Researcher: The target is zebrafish WD repeat domain-containing protein 83 (wdr83).

Target sequence: MAFPQPRPQAPQLPQHLWRTVDCQQGAVRAVRFNADGNYLLTCGSDKSLKLWSVSRGTLLKTYSGHGYEVLDADGSYDNSQLCSCSSDKTVILWDVASGQVTRKLRGHAGKVNCVQFNEEATVMLSGSIDGTVRCWDTRSRRMEPIQILDESQDGISSLKVSEHELLTGSVDGRVRRYDLRMGQLQVDYIGSPITCVCFSRDGQCTLSSSLDSTVRLLDKSTGEMLGEYSGHVNKGYKLDCCLTDKDTHVLSCSEDGHVYYWDLVEGSLTLKLPVGKAVVQSLSFHPTEPRLLTSMEGRVQVWGAEPEDAAENES

Starting nanobody, with both chains numbered sequentially: QVQLVETGGGLVQPGGSLRLSCTASGFTFSTYAMNWVRQAPGKGLEWLSGISSGGSYTSYADSVKGRFTISRDNAKNTLYLQMNSLQPDDTAVYFCARDSGWDEYYGSYFDYWGQGTQVTVSS

Folding the sequences together gives this model.
Amino acid sequence: MAFPQPRPQAPQLPQHLWRTVDCQQGAVRAVRFNADGNYLLTCGSDKSLKLWSVSRGTLLKTYSGHGYEVLDADGSYDNSQLCSCSSDKTVILWDVASGQVTRKLRGHAGKVNCVQFNEEATVMLSGSIDGTVRCWDTRSRRMEPIQILDESQDGISSLKVSEHELLTGSVDGRVRRYDLRMGQLQVDYIGSPITCVCFSRDGQCTLSSSLDSTVRLLDKSTGEMLGEYSGHVNKGYKLDCCLTDKDTHVLSCSEDGHVYYWDLVEGSLTLKLPVGKAVVQSLSFHPTEPRLLTSMEGRVQVWGAEPEDAAENES
Amino acid sequence: QVQLVETGGGLVQPGGSLRLSCTASGFTFSTYAMNWVRQAPGKGLEWLSGISSGGSYTSYADSVKGRFTISRDNAKNTLYLQMNSLQPDDTAVYFCARDSGWDEYYGSYFDYWGQGTQVTVSS
């Protein structure tokens, strides 16, 4: 059956609940899509990391090995490895299929708040309350970091890797961007403890959230503030922020139980998504589709741009 | 073994000042956020103030904002609370508390406490 080419539409936003997953991990400190968006990771205060199918909402595997809460996790591009970080001061590299610990990396002097693979999964990067970012070679059996970045004057709260760039957020109120090949560093002063950082999808902007209940969009090359988004509550929690799959809207978690959406360009509030009655602690946006993960207490929810039951049954 | 020892409490008149100290040992002090908490007679625990591990940011309960100042000296493994304009309702046992390894972003949870020091404000 052939249809005419559809008219251009306004960007669709994930506002329709598709699934609720009761993770049974205590509080879920972080929720993350894997690289292709088909799987999700849940980081539990019960010390567990779990891998789930997004489409089916089913548990695929539980990873046990951390001594305290799991605070963040990431999956490699090829789905063969996971990394995770914990209040136990370690970073763990996991084999996805077997569930076994490949490496348990020590060296941070305090809890490890964030972890991510680089694009090729040859390096893991971790950020800690000890104020350092540590770079670990995934292919080596050596247990020492290949690089330690210690420019921050207080704890690291968030990091993101894009190509050869590392973006970090610190409690010292600064967003730092490192060129990992050239060793160059650019610093943008926000003035309030940073809770989350990310790149725009087109790579031209950086986004940061901070404890002054404000999300800020900066031009990556000049450091000029392009946008400022407020009205949510972020006063005491490491809350996530992000951009939509097509860079049309800014999102933030909030302590009031909502996810806030602002129009990127106009800065106006577009949607105040009611998730529940507790702190919305983490979110993750699908890499290519309008689909959102949220965590609130021990529950993860999957949100889509259309009601799930809008799919037609064909007989 | 983790130890936190508070000193500097005592009897003071209304409007007076005290400086509390908390000396830490048995852990890497500079990698933990620290807090002051008090318990008035017959009342529950009241969080007063917190400070980040590097000392870059501080926070205060509304009841003490403007009168109390938290600080730390990571070279001396010591946490401080400067208390000014003390009132009788500031009478309490004051505790130094270490953040549990949850960071301040997930809601405070304190895994180690000092023994406390008594502050009495009376005319």

Modeller: All structures and outcomes here are computed predictions, with no binding measurements behind them.

Researcher: Tighter or looser binding after A33W/W102E in the binder?

Modeller: Much tighter, as predicted, making this the best design so far. The starting nanobody has no reliable placement on the target. Now W33 in CDR1 rests against target V171, plausibly a useful hydrophobic contact. E102 in CDR3 lies against target E69, an awkward pairing of negative charges. Both substitutions carry forward, and their contributions cannot be separated.

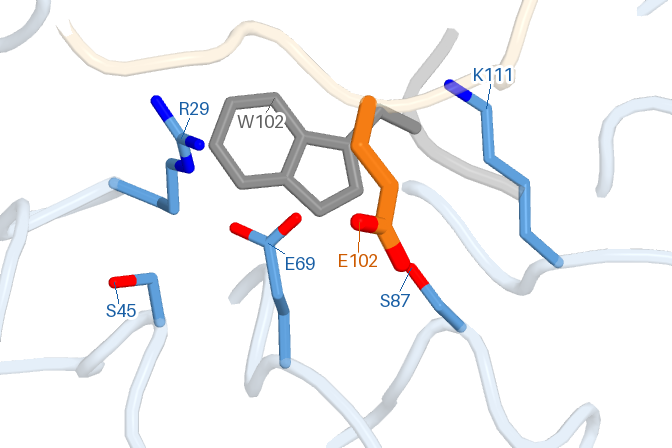
W102E is shown with the old side chain gray, the new one orange, and target R29, S45, E69, S87 and K111 blue. These views use one predicted model apiece and draw its polar contacts as dashes; the discussion ignores those that don't recur across predictions.

Researcher: Would Y106P/G107E disrupt binding?

Modeller: Yes, predicted binding suffers, so both are dropped. In CDR3, Y106 grazes target Y237 and the G107 backbone hydrogen-bonds to it, while neither replacement holds a contact. Adding proline and removing glycine may restrict the loop's shape. Its other contacts rearrange too, and a new salt bridge from E102 to target R29 apparently cannot compensate.

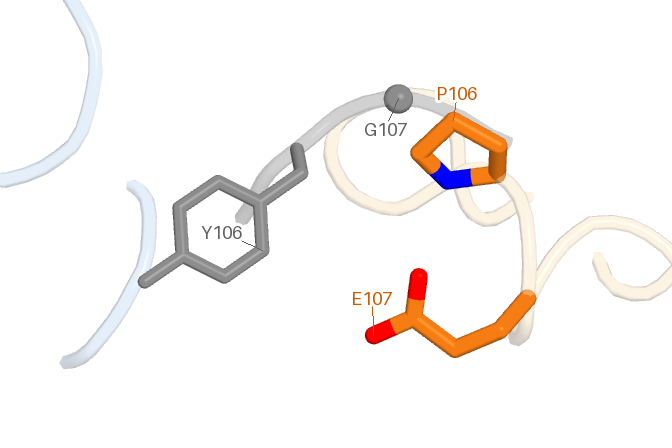
Y106P/G107E is shown with the old binder overlaid on the new pose and no target residue near enough to draw.

Researcher: Does S56T/D103W compromise recognition of the target?

Modeller: No, modelled recognition improves, and both are kept. In CDR2, T56 preserves serine's hydrogen bonds to target D154 and adds contact with Q153. In CDR3, D103 hydrogen-bonds to target R29 and Q281, whereas W103 lies against S157, V171, T195, L211 and K238 in a shifted pose. Covering that partly hydrophobic surface with a large ring probably helps, though this substitution is not isolated.

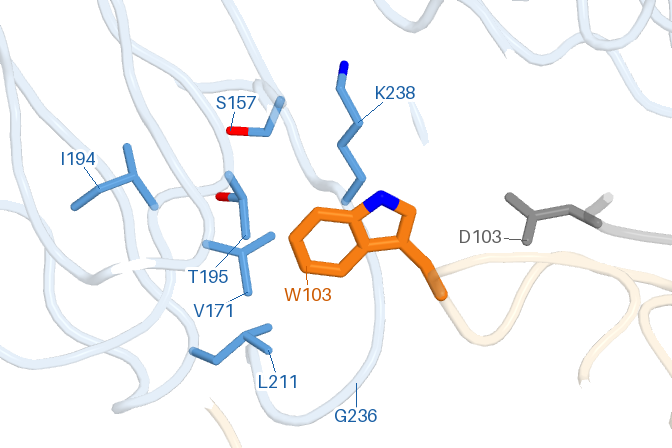
D103W is shown among target S157, V171, T195, L211 and K238, with the old binder overlaid on the new pose.

Researcher: Does the S30R/S59Y variant outperform the best design so far?

Modeller: No, they are predicted to bind alike, so it is set aside. Neither serine has a lasting target contact. R30 in CDR1 only brushes target A109 and D130, and Y59 in CDR2 remains unengaged.

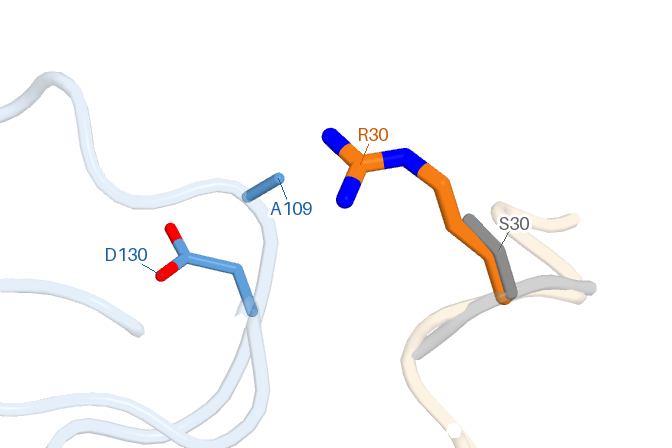
S30R is shown beside target A109 and D130.

Researcher: With S100P/Y105L, would the complex be more or less stable?

Modeller: About equally stable in the prediction, and neither is adopted. CDR3 position 100 skims target K111 either way. Y105 contacts target R29 and Q281, while L105 lies against G236 and Y237. Binder E104 gains a salt bridge to target R29, but Y57 loses target L211, so gains and losses may cancel.

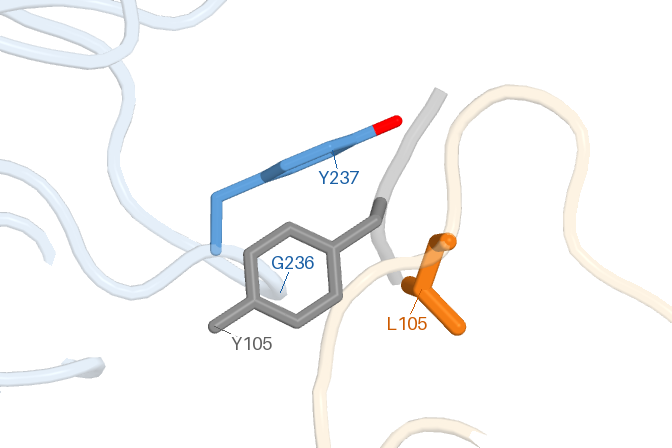
Y105L is shown near target G236 and Y237, with the old binder overlaid on the new pose.

Researcher: Tighter or looser after E104Y/Y106F/G107S?

Modeller: Neither, really: computed binding is similar, and the design stays unchanged. Y104 moves a backbone hydrogen bond from target G236 to Y237 and adds contact with K238. F106 loses tyrosine's contacts with target R29 and E297, and position 107 stays unengaged. This looks like an even trade within CDR3.

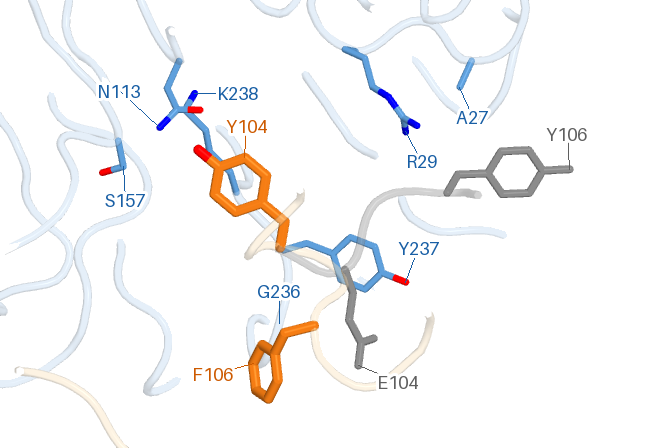
E104Y/Y106F is shown with target residues including R29, G236, Y237 and K238.

Researcher: Would S59Y/G101D/Y105M/S108G disrupt binding?

Modeller: No, it enhances predicted binding, and all four carry forward. G101 only grazes target K111, but D101 forms salt bridges with both K111 and R29, despite the nearby acidic E69. Position 105 leaves target R29 and Q281 for G236, and binder E104 also pairs with R29. Positions 59 and 108 hold no contact before or after. Charge pairing is a plausible explanation, though no substitution can claim the gain alone.

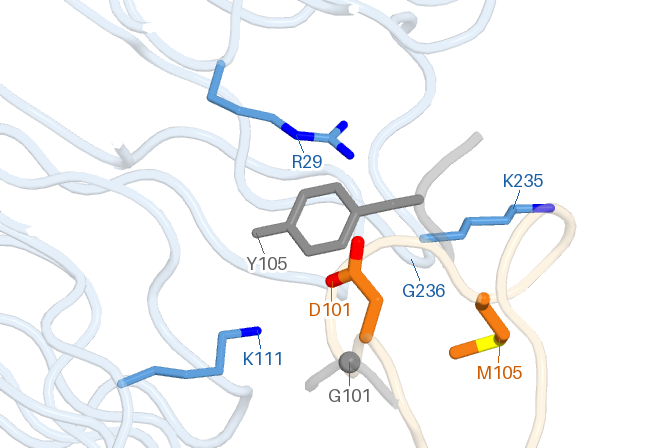
G101D/Y105M is shown with target R29, K111, K235 and G236, with the old binder overlaid on the new pose.

Researcher: Does T31H/G54N/Y57R/D101Q/W103Y compromise recognition?

Modeller: Yes, predicted recognition is severely compromised, and the variant is discarded. Beforehand, T31 touches target A109, G110 and D130, the G54 backbone bonds to target D154, and Y57 rests on target P193 and L211. The variant alters all three, removes D101's charge and shrinks W103's ring. No dependable pose remains, so the damage cannot be traced to one position.

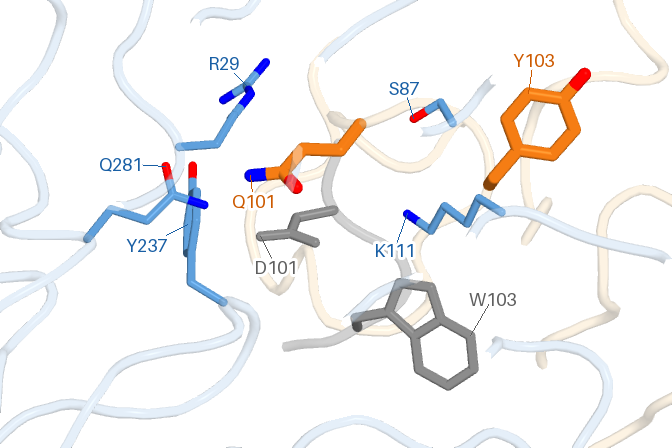
D101Q/W103Y is shown with target R29, S87, K111, Y237 and Q281, with the old binder overlaid on the new pose.

Researcher: Does S30R/D99L/S100P/G107A/Y109S outperform the best design so far?

Modeller: Yes, it is predicted to bind better, and all five are kept. The contacts do not explain why. R30 and P100 only skim the target, and L99, A107 and S109 make no lasting contact. Elsewhere, Y106 gains target G236 while W103 loses target T195. Proline and alanine might steady CDR3, but that is conjecture, and the earlier variant containing S100P brings no gain.

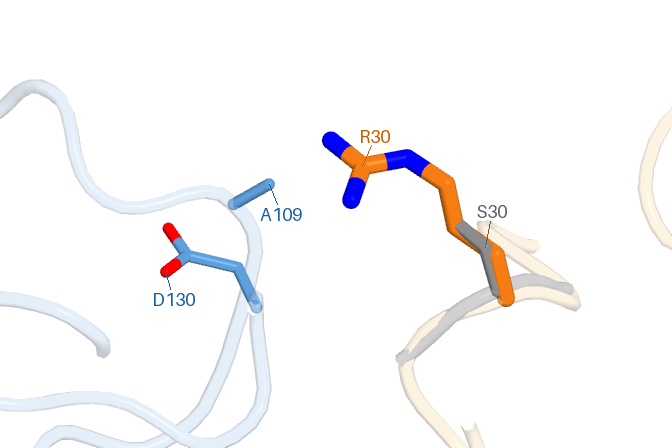
S30R is shown with target A109 and D130.

Researcher: Would E104Y/Y106F/A107S make the complex more or less stable?

Modeller: About equally stable, as modelled, so it is not adopted. Y104 replaces glutamate's salt bridge to target R29 with hydrogen bonds to R29 and Q281, and still touches Y237. F106 keeps the contact with target G236, and position 107 stays unengaged. Hydrogen bonding and ring packing seem able to stand in for the charge at 104.

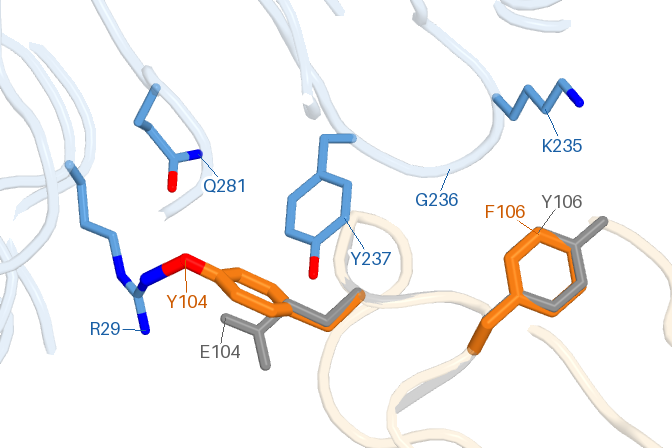
E104Y/Y106F is shown with target R29, K235, G236, Y237 and Q281.

Researcher: Tighter or looser after R98K/Y106W/A107S?

Modeller: Looser, by prediction, and the variant is dropped. Y106 sits against target G236, whereas the bulkier W106 only brushes K235 and G236, and binder E102 loses target I129. Positions 98 and 107 hold no contact either way. Tryptophan may fit poorly here, or R98K may alter the base of CDR3.

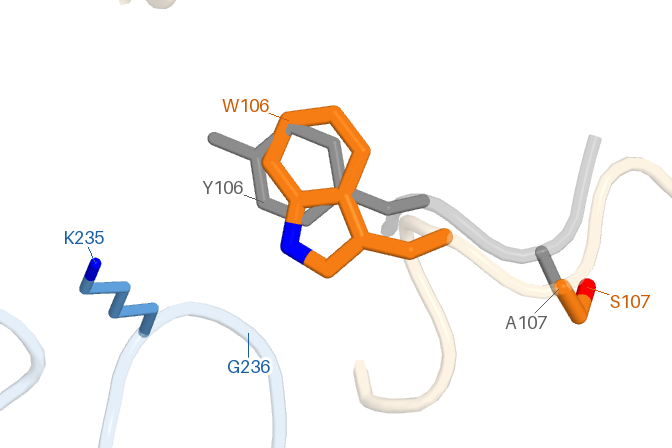
Y106W/A107S is shown near target K235 and G236.

Researcher: Would W103I/M105E disrupt binding?

Modeller: Yes, predicted binding falls sharply, so neither is kept. W103 nestles against target S157, V171, Y237 and K238, while I103 merely grazes K111, G236 and K238. E105 gains a salt bridge to target R29 but gives up methionine's packing and backbone hydrogen bond with G236. Binder D101 and E102 both lose their salt bridges to target K111. The smaller side chain may leave a gap, and another acid may draw the loop toward R29.

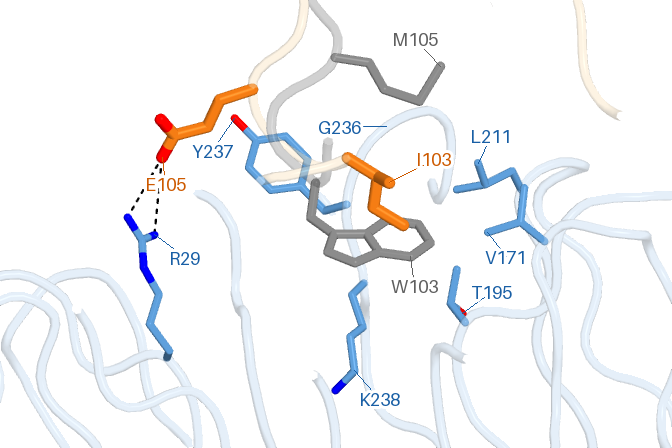
W103I/M105E is shown with target residues including R29, V171, G236, Y237 and K238.

Researcher: Does T28E/Y106F/A107S compromise recognition?

Modeller: No, computed recognition is essentially unaffected, and the best design so far stands. CDR1 position 28 skims target A109 with either side chain, and S107 stays unengaged. F106 retains target G236, suggesting the tyrosine hydroxyl is dispensable. Added contacts, including a hydrogen bond from binder R30 to the backbone of target D130, bring no evident benefit.

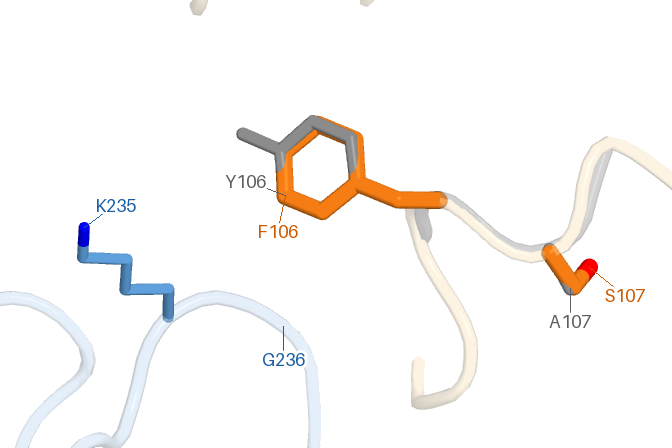
Y106F/A107S is shown beside target K235 and G236.

Researcher: Does T28I/Y106F/A107S outperform the best design so far?

Modeller: No, their expected binding is alike, so it is set aside. I28 makes fuller contact with target A109 than threonine does, F106 and S107 behave as before, and W103 gains a hydrogen bond to target N113. With glutamate and isoleucine faring similarly, position 28 seems peripheral.

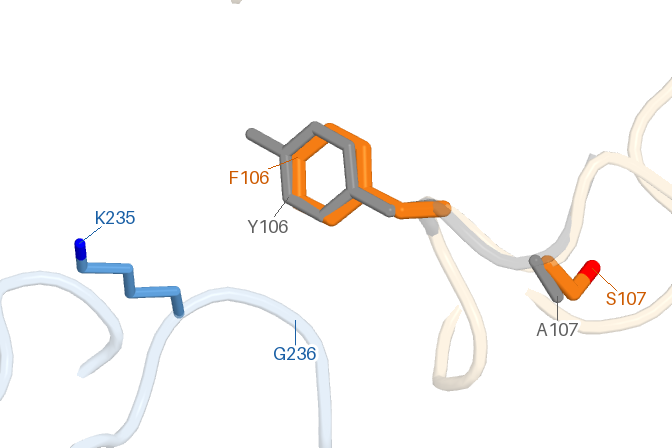
Y106F/A107S is shown with target K235 and G236.

Researcher: Which design is best overall?

Modeller: The one carrying S30R/A33W/S56T/S59Y/D99L/S100P/G101D/W102E/D103W/Y105M/G107A/S108G/Y109S. It has a confidently modelled interface and is predicted to bind far better than the start.

Final sequence: QVQLVETGGGLVQPGGSLRLSCTASGFTFRTYWMNWVRQAPGKGLEWLSGISSGGTYTYYADSVKGRFTISRDNAKNTLYLQMNSLQPDDTAVYFCARLPDEWEMYAGSFDYWGQGTQVTVSS

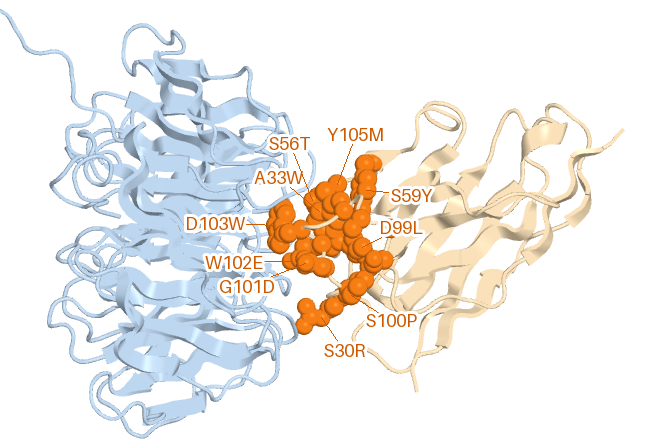
The final complex is shown with the target pale blue, the binder pale orange and side chains that differ from the start as orange spheres.

Researcher: What does this target want from a binder?

Modeller: The predictions favor a CDR3 combining acids with a large aromatic ring. Binder D101, E102 and E104 pair with the basic patch of target R29 and K111, although tyrosine is tolerated at 104. W103 covers target S157, V171, Y237 and K238, while M105 and a tyrosine or phenylalanine at 106 lie against target G236.

In CDR2, small residues from S52 to T56 surround target D154 with hydrogen bonds, and aromatic Y57 meets target P193 and L211. In CDR1, W33 covers target V171, and compact T31 fits against target A109, G110, I129 and D130.

The predictions disfavor variants that shrink W103 while neutralizing D101 or making 105 acidic, and those with proline or tryptophan at 106. Each of these substitutions comes with others, so the warnings apply most firmly to the combinations.